Tuning a minibinder against an acetyltransferase

Target acetyltransferase: MRNINKQRVANINPLWSMYRHVNRFKVLKQTIVIEICRYLPSLKLKRWMYRHLLKMTVGEHTAFAYKVVPDIMYPEYIYIGHNSIVGYNTVLLTHEFLVDEFRTGKICIGNNTMIGANVTILPGVTIGSNVKVGAGCIVTKDIPNNALAYGNPLQIVRQRDK

Starting binder, 86 residues: SSEELREFVKEFRAGAAMSEGERVEFMMLMHRLAKGEKLSPEEREEAIRLFRKQAAGSKHKPAARAVEEAIRNGDRKTAKAFLNAH

Modelled complex:
């Protein structure tokens, strides 16, 4: 079960009132930073910009591949431990607009975890340490430590047999 | 009160005492607590240590004590209220 905060909205979908939830200049700045970062080759500069301009919490030696898309509204809700990898074109969502509901949730990713290419992580998901998430997954629920996650629908296999 | 909790959490979130690694660890422990998971004694003491480190010098001492007690006692409701305000 994802850990999300929900706000019900009547009649008109909440995308039309987006700027009641977040300052428009914050979103503009964050969008520009994200677009610049998605093509930066420097792993060190990218981590610095994510931490300081997007206020993400990112541990030492965690690396982001090209075209990663942190959430444009609440990137500060993203927490990633040390020595993890976020693969090419992966999307980290900390908000959801539904027709009748606005949702927010934090993303937590542990240490030494590999997130494959083209993964979508939904708001409120916790992914543990020493996890491998296969390319193309939609992560709709928590993944425990030392697990392998793959496929759609998501399959989780604990790797305790060492 | 709910308002004092929100002000405390705002102050807590703005603090700089915890490192990035510690922030990740603390948030993961709080999410597990909010889901009703039992933390091991070692995990509980680590969550309290990190909480105290970040909450030191808070202007909202009753709210700080309430959240610390929630961590100590495994109070799911207070942990979830903390995360929702965070």
């Amino acid at each position: 079960m994802r850990n999300i905060n929900k706000q019900r909205v009547a009649n008109i979908n909440p995308l039309w009132s987006m700027y009641r939830h977040v300052n428009r200049f914050k979103v503009l700045k964050q969008t520009i930073v994200i677009e610049i970062c998605r093509y930066l080759p420097s792993l060190k500069l990218k981590r610095w910009m994510y931490r300081h301009l997007l206020k993400m919490t990112v541990g030492e030696h965690t690396a982001f591949a090209y075209k990663v898309v942190p959430d444009i509204m609440y990137p500060e809700y993203i927490y990633i431990g040390h020595n993890s990898i976020v693969g090419y074109n992966t999307v980290l969502l900390t908000h959801e607009f539904l027709v009748d509901e606005f949702r927010t949730g934090k993303i937590c990713i542990g240490n030494n975890t590999m997130i494959g290419a083209n993964v979508t992580i939904l708001p409120g998901v916790t992914i543990g340490s020493n996890v491998k998430v296969g390319a193309g997954c939609i992560v709709t629920k928590d993944i425990p430590n030392n697990a392998l996650a793959y496929g759609n629908p998501l399959q989780i296999v604990r790797q305790r047999d060492k | 009160s709910s308002e004092e909790l929100r002000e405390f959490v705002k102050e807590f979130r703005a603090g700089a005492a915890m490192s990035e690694g510690e922030r990740v660890e603390f948030m993961m422990l709080m999410h597990r607590l909010a889901k009703g998971e039992k933390l091991s004694p070692e995990e509980r003491e680590e969550a309290i240590r990190l909480f105290r480190k970040q909450a030191a010098g808070s202007k909202h001492k009753p709210a700080a004590r309430a959240v610390e007690e929630a961590i100590r006692n495994g109070d799911r409701k207070t942990a979830k209220a903390f995360l929702n305000a965070h």

The binder's second helix lies across target strands and loops, running from the target's R51, T57 and V58, past Y79 and C108, to N3 and D142. Its fifth helix reaches target K106. All structures and binding effects here are computed predictions, not experimental findings. Each round changes binder residues in the baseline, the best design so far.

Round 1 makes R23F, V24M and M27I in helix 2. R23 touches target T57, V24 target Y79, I80 and G81, and M27 target Y79 and K106. Is this likely to make the binder stickier?

Prediction: No, likely far less sticky. The model cannot place the binder reliably, and the three changes cannot be separated here.

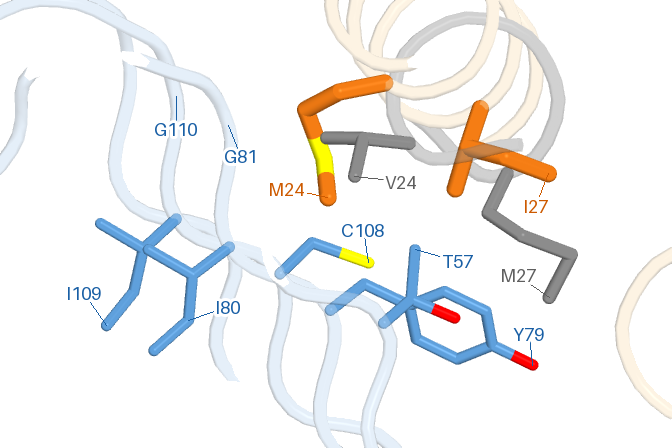
V24M and M27I near target Y79, I80 and C108, with old side chains gray, new ones orange and target residues blue. Throughout, dashed lines are the polar contacts of just the one model drawn; the text counts only contacts that most of the models share.

Round 2 tries H31V, K35V and K80W. H31 hydrogen-bonds to target N3 and touches K106, K35 forms a salt bridge with target D142, and K80, in helix 5, has no steady contact. Is this variant an improvement?

Prediction: No, a large step backward, with no dependable pose. Removing the polar groups at 31 and 35 may contribute.

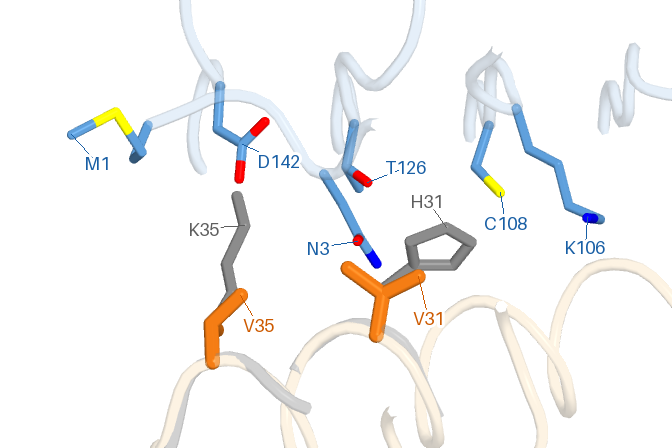
H31V and K35V overlaid on the baseline pose, near target N3, K106 and D142.

Round 3 pairs K35V with L83F. K35 bridges to target D142, and L83 makes a backbone hydrogen bond with target K106. Does the binder get worse?

Prediction: Yes, it binds worse. Both new residues touch target N3, and F83 packs against K106, keeping the backbone bond. Binder H31 gains a hydrogen bond to D142, but the salt bridge is gone and binder E37 sits near that like charge, which may explain the loss.

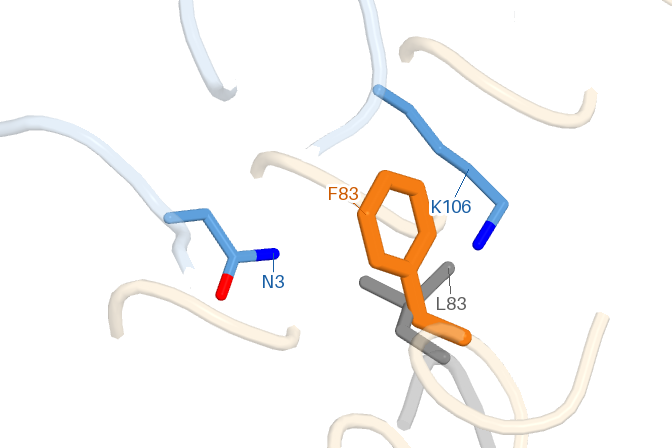
L83F with target N3 and K106.

Round 4 tests R23F alone, replacing the arginine that rests on target T57. Would binding be any different?

Prediction: Yes, much weaker. F23 lies against target Y79 instead, and binder M28, H31 and H86 lose contacts with target C108 or K106, though other contacts appear. The rigid ring seems to shift the helix's seating. This change could account for round 1.

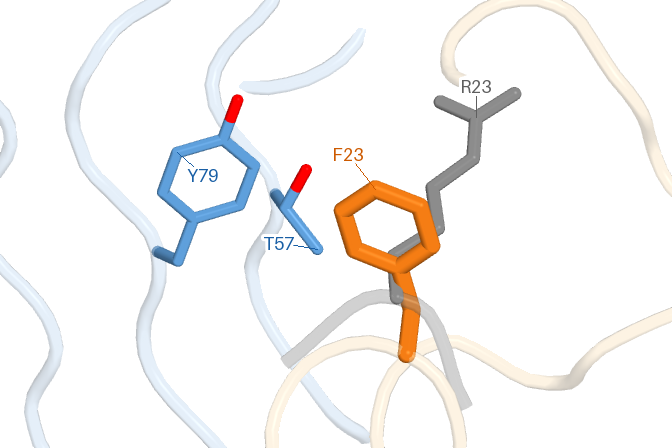
R23F with target T57 and Y79.

Round 5 combines E20R, V24T and A34L. E20 forms a salt bridge with target R51 and touches T57 and V58, V24 sits on target Y79 to G81, and A34 grazes target N3. Is the binder likely to be stickier?

Prediction: No, likely unchanged. R20 packs against R51 despite their like charges, T24 hydrogen-bonds to the target's I80 backbone, and L34 rests on N3. Gains and losses may cancel.

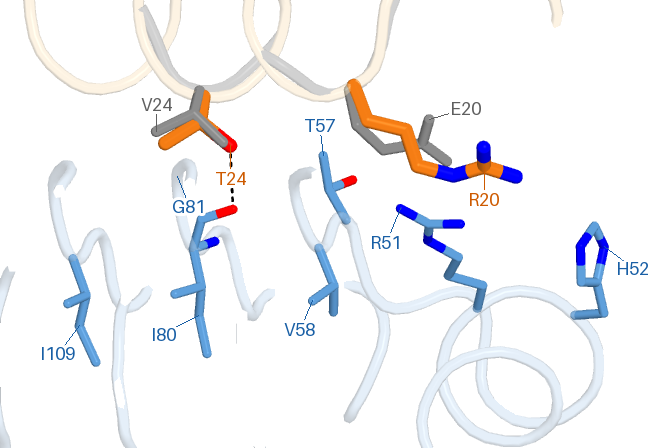
V24T and E20R near target R51, T57 and I80.

Round 6 makes E20Y, replacing the glutamate paired with target R51. Is this an improvement on the baseline?

Prediction: Yes, an improvement. Y20 packs against target R51, T57 and V58. A ring lying along an arginine can plausibly more than repay a lost salt bridge. E20Y joins the baseline.

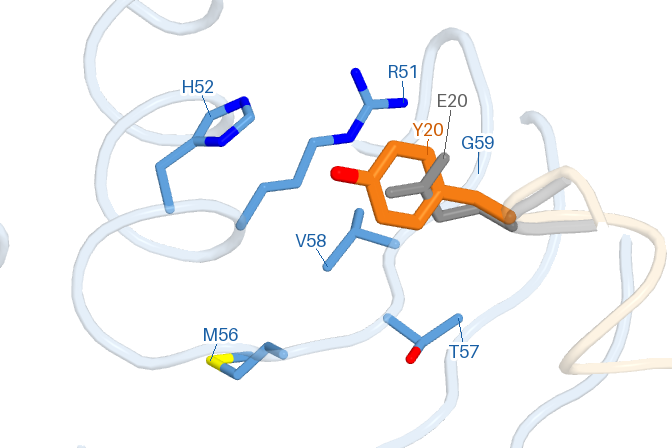
E20Y with target R51, T57 and V58.

Round 7 tries V24E, where valine nestles against target Y79, I80 and G81. Is the result a worse binder?

Prediction: Yes, far worse, and no convincing pose emerges. This snug spot probably cannot bury a longer, charged side chain, whereas valine-sized threonine was tolerated in round 5.

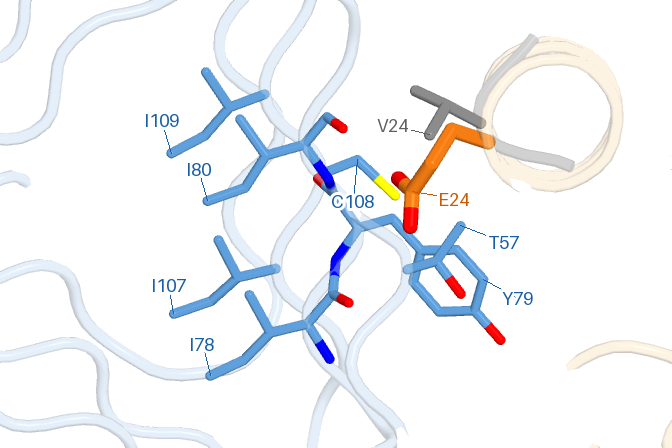
V24E overlaid on the baseline pose, near target Y79, I80 and I109.

Round 8 brings M18L, H31K and I48L. H31 touches target N3 and K106, while M18 in a loop and I48 in helix 3 have no steady target contact. Would the binder bind any differently?

Prediction: Yes, more strongly. K31 hydrogen-bonds to target N3, T126 and the backbones of K106 and G124, and packs against C108. Lysine's long reach and amine tip suit backbone oxygens. With both leucines still off the interface, K31 is the likeliest cause, though it is not tested alone. All three changes carry forward.

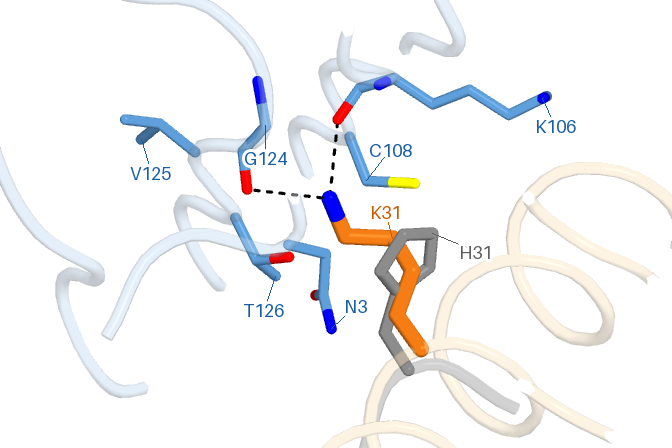
H31K with target N3, K106, G124 and T126.

Round 9 makes Y20D, removing the ring from target R51, T57 and V58. Is that likely to make the binder stickier?

Prediction: No, likely unchanged. D20 restores the R51 salt bridge and hydrogen-bonds to the V58 backbone, apparently a fair trade for the ring's packing. The baseline keeps Y20.

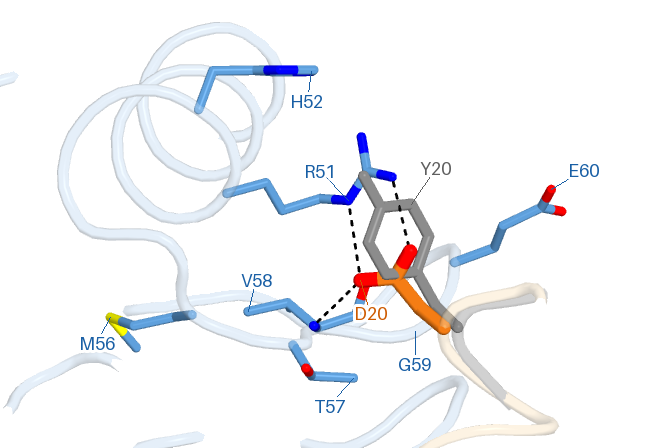
Y20D with target R51, T57 and V58.

Round 10 combines R13Y, Y20K and M27Y. R13, in helix 1, touches target E76, Y20 covers target R51, T57 and V58, and M27 lies on target Y79, K106 and C108. Is this variant an improvement?

Prediction: No, a big step backward, with no reliable placement. Tyrosine may crowd position 27. Lysine could be repelled by R51, but round 5 tolerated arginine there, so charge alone is a doubtful explanation.

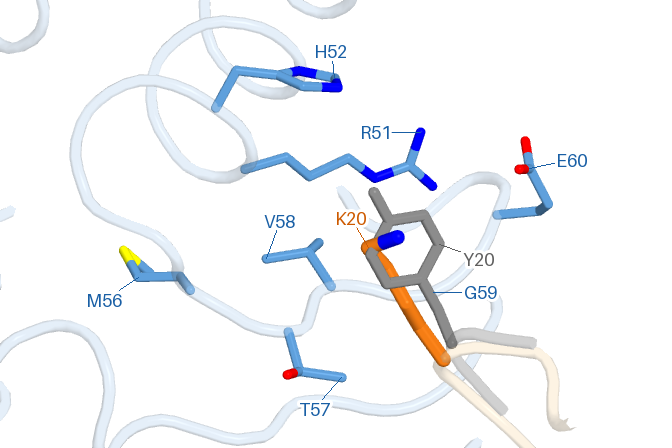
Y20K near target R51, T57 and V58.

Round 11 tries R23E and K35M. R23 rests on target T57, and K35 touches target N3 and pairs with D142. Does this make a worse binder?

Prediction: Yes, much worse. E23 hydrogen-bonds to T57 and M35 packs against target M1, R2 and N3, but the salt bridge disappears and binder K31 loosens its hold on N3. Either change could be responsible.

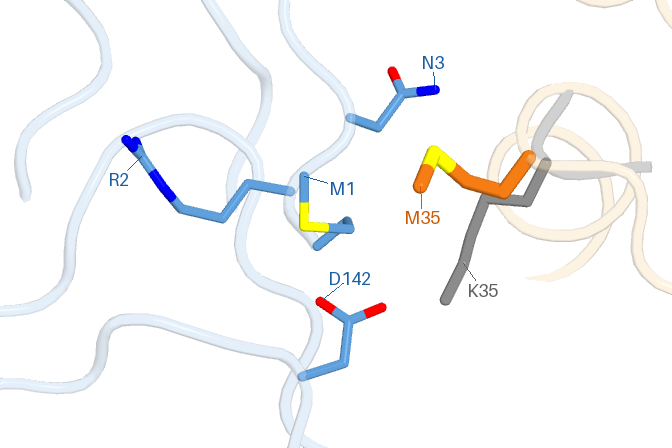
K35M with target M1, R2, N3 and D142.

Round 12 makes Y20F, R23Y and K35S, at residues that contact target R51, T57 and D142 respectively. Would binding differ from the baseline?

Prediction: Yes, it is far weaker, and the pose is uncertain. A ring at 23 and the loss of lysine at 35 both echo earlier setbacks, so this says little about F20.

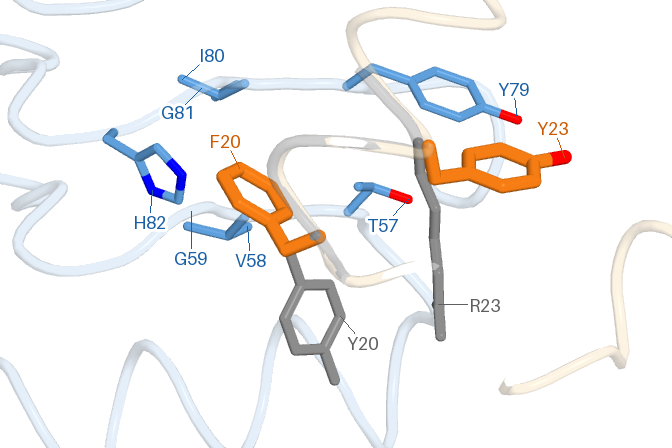
Y20F and R23Y overlaid on the baseline pose, near target T57, V58 and Y79.

Round 13 tests H86Q at the binder's tail, where histidine only brushes target Q7 and Y77. Is the binder likely to get stickier?

Prediction: No, likely unchanged. Q86 just skims Y77, suggesting that this position contributes little. The baseline stays.

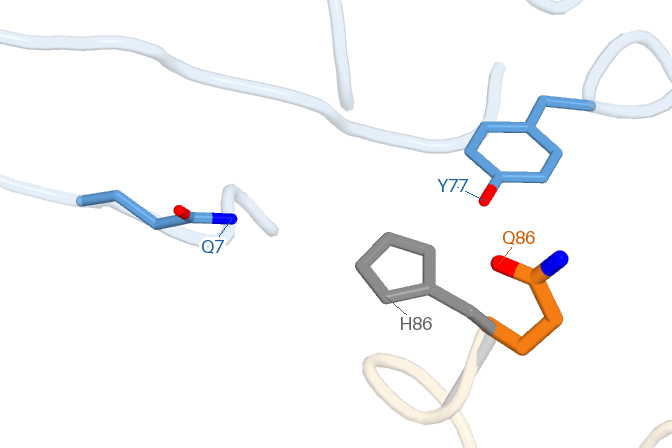
H86Q with target Q7 and Y77.

Round 14 pairs Y20D with F26E. Y20 lies on target R51, T57 and V58, while F26, also in helix 2, has no steady target contact. Is the pair an improvement?

Prediction: Yes, an improvement, and both carry forward. D20 bonds as in round 9, binder R23 gains target Y79, and binder L83 gains target N3. Since Y20D alone was neutral, F26E appears to matter, by itself or with D20. E26 makes no steady contact either, so the reason is unclear.

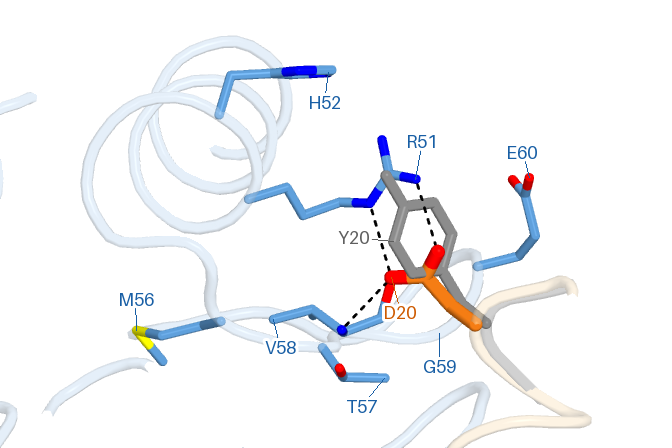
Y20D with target R51, T57 and V58.

Round 15 tries D20F and R23H. D20 bonds to target R51 and V58, and R23 spans target T57 and Y79. Does the binder get worse?

Prediction: Yes, far worse, with no trustworthy pose. Phenylalanine cannot make D20's polar bonds, but tyrosine did well there, so losing R23 is the stronger suspect.

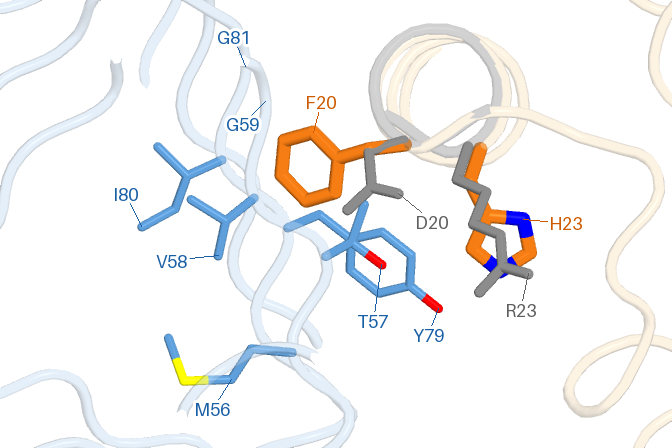
D20F and R23H overlaid on the baseline pose, near target T57, V58 and Y79.

Round 16 makes A34P and N84H. A34 grazes target N3, and N84, in helix 5, touches target N5. Would binding be any different?

Prediction: Yes, weaker. H84 adds a hydrogen bond to N5, but binder K31 and K35 lose contacts with N3, and binder R23 leaves target Y79. Proline may distort helix 2, though the changes are not tested separately.

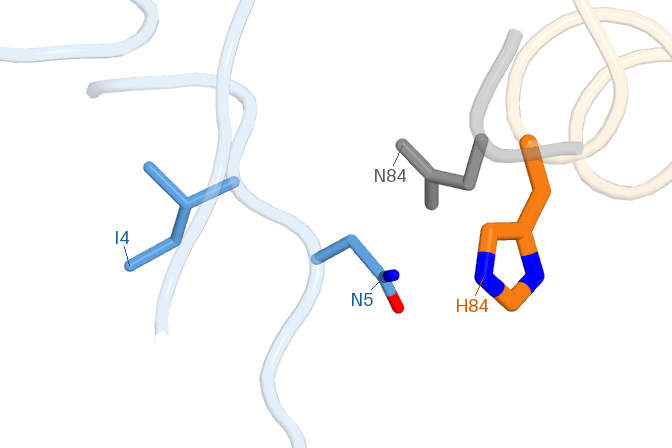
N84H with target I4 and N5.

The best design is the one from round 14, carrying M18L, E20D, F26E, H31K and I48L. It is predicted to bind far better than the start, with a confidently modelled interface.

Final binder: SSEELREFVKEFRAGAALSDGERVEEMMLMKRLAKGEKLSPEEREEALRLFRKQAAGSKHKPAARAVEEAIRNGDRKTAKAFLNAH

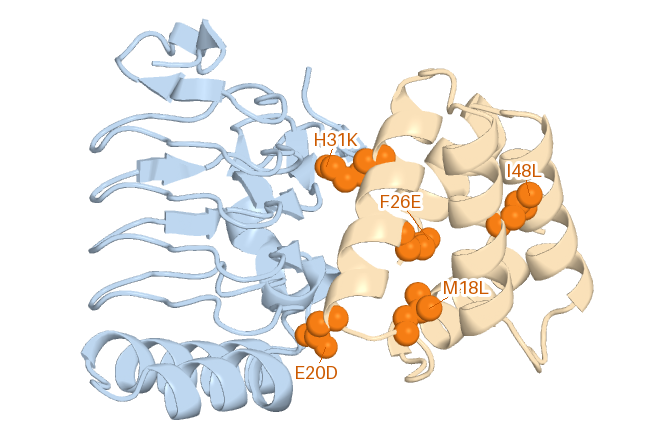
The final complex, with the target pale blue, the binder pale orange and side chains that differ from the start as orange spheres.

For this target, the predictions favor a binder whose second helix has a nonpolar middle and polar anchors on either side. Binder position 20 takes aspartate or tyrosine against target R51. Position 23 favors arginine across target T57 and Y79, as every variant replacing it fares far worse, though only phenylalanine is tested alone. Position 24 suits a small, uncharged side chain, and methionines at 27 and 28 cover the patch around target C108. Lysine at 31 reaches target N3, T126 and nearby backbone, while lysine at 35 pairs with target D142. Binder L83 and N84 add support at target K106 and N5.

The predictions argue against a ring at 23 and glutamate at 24 and, less certainly, against proline at 34 or giving up the positive charge at 35.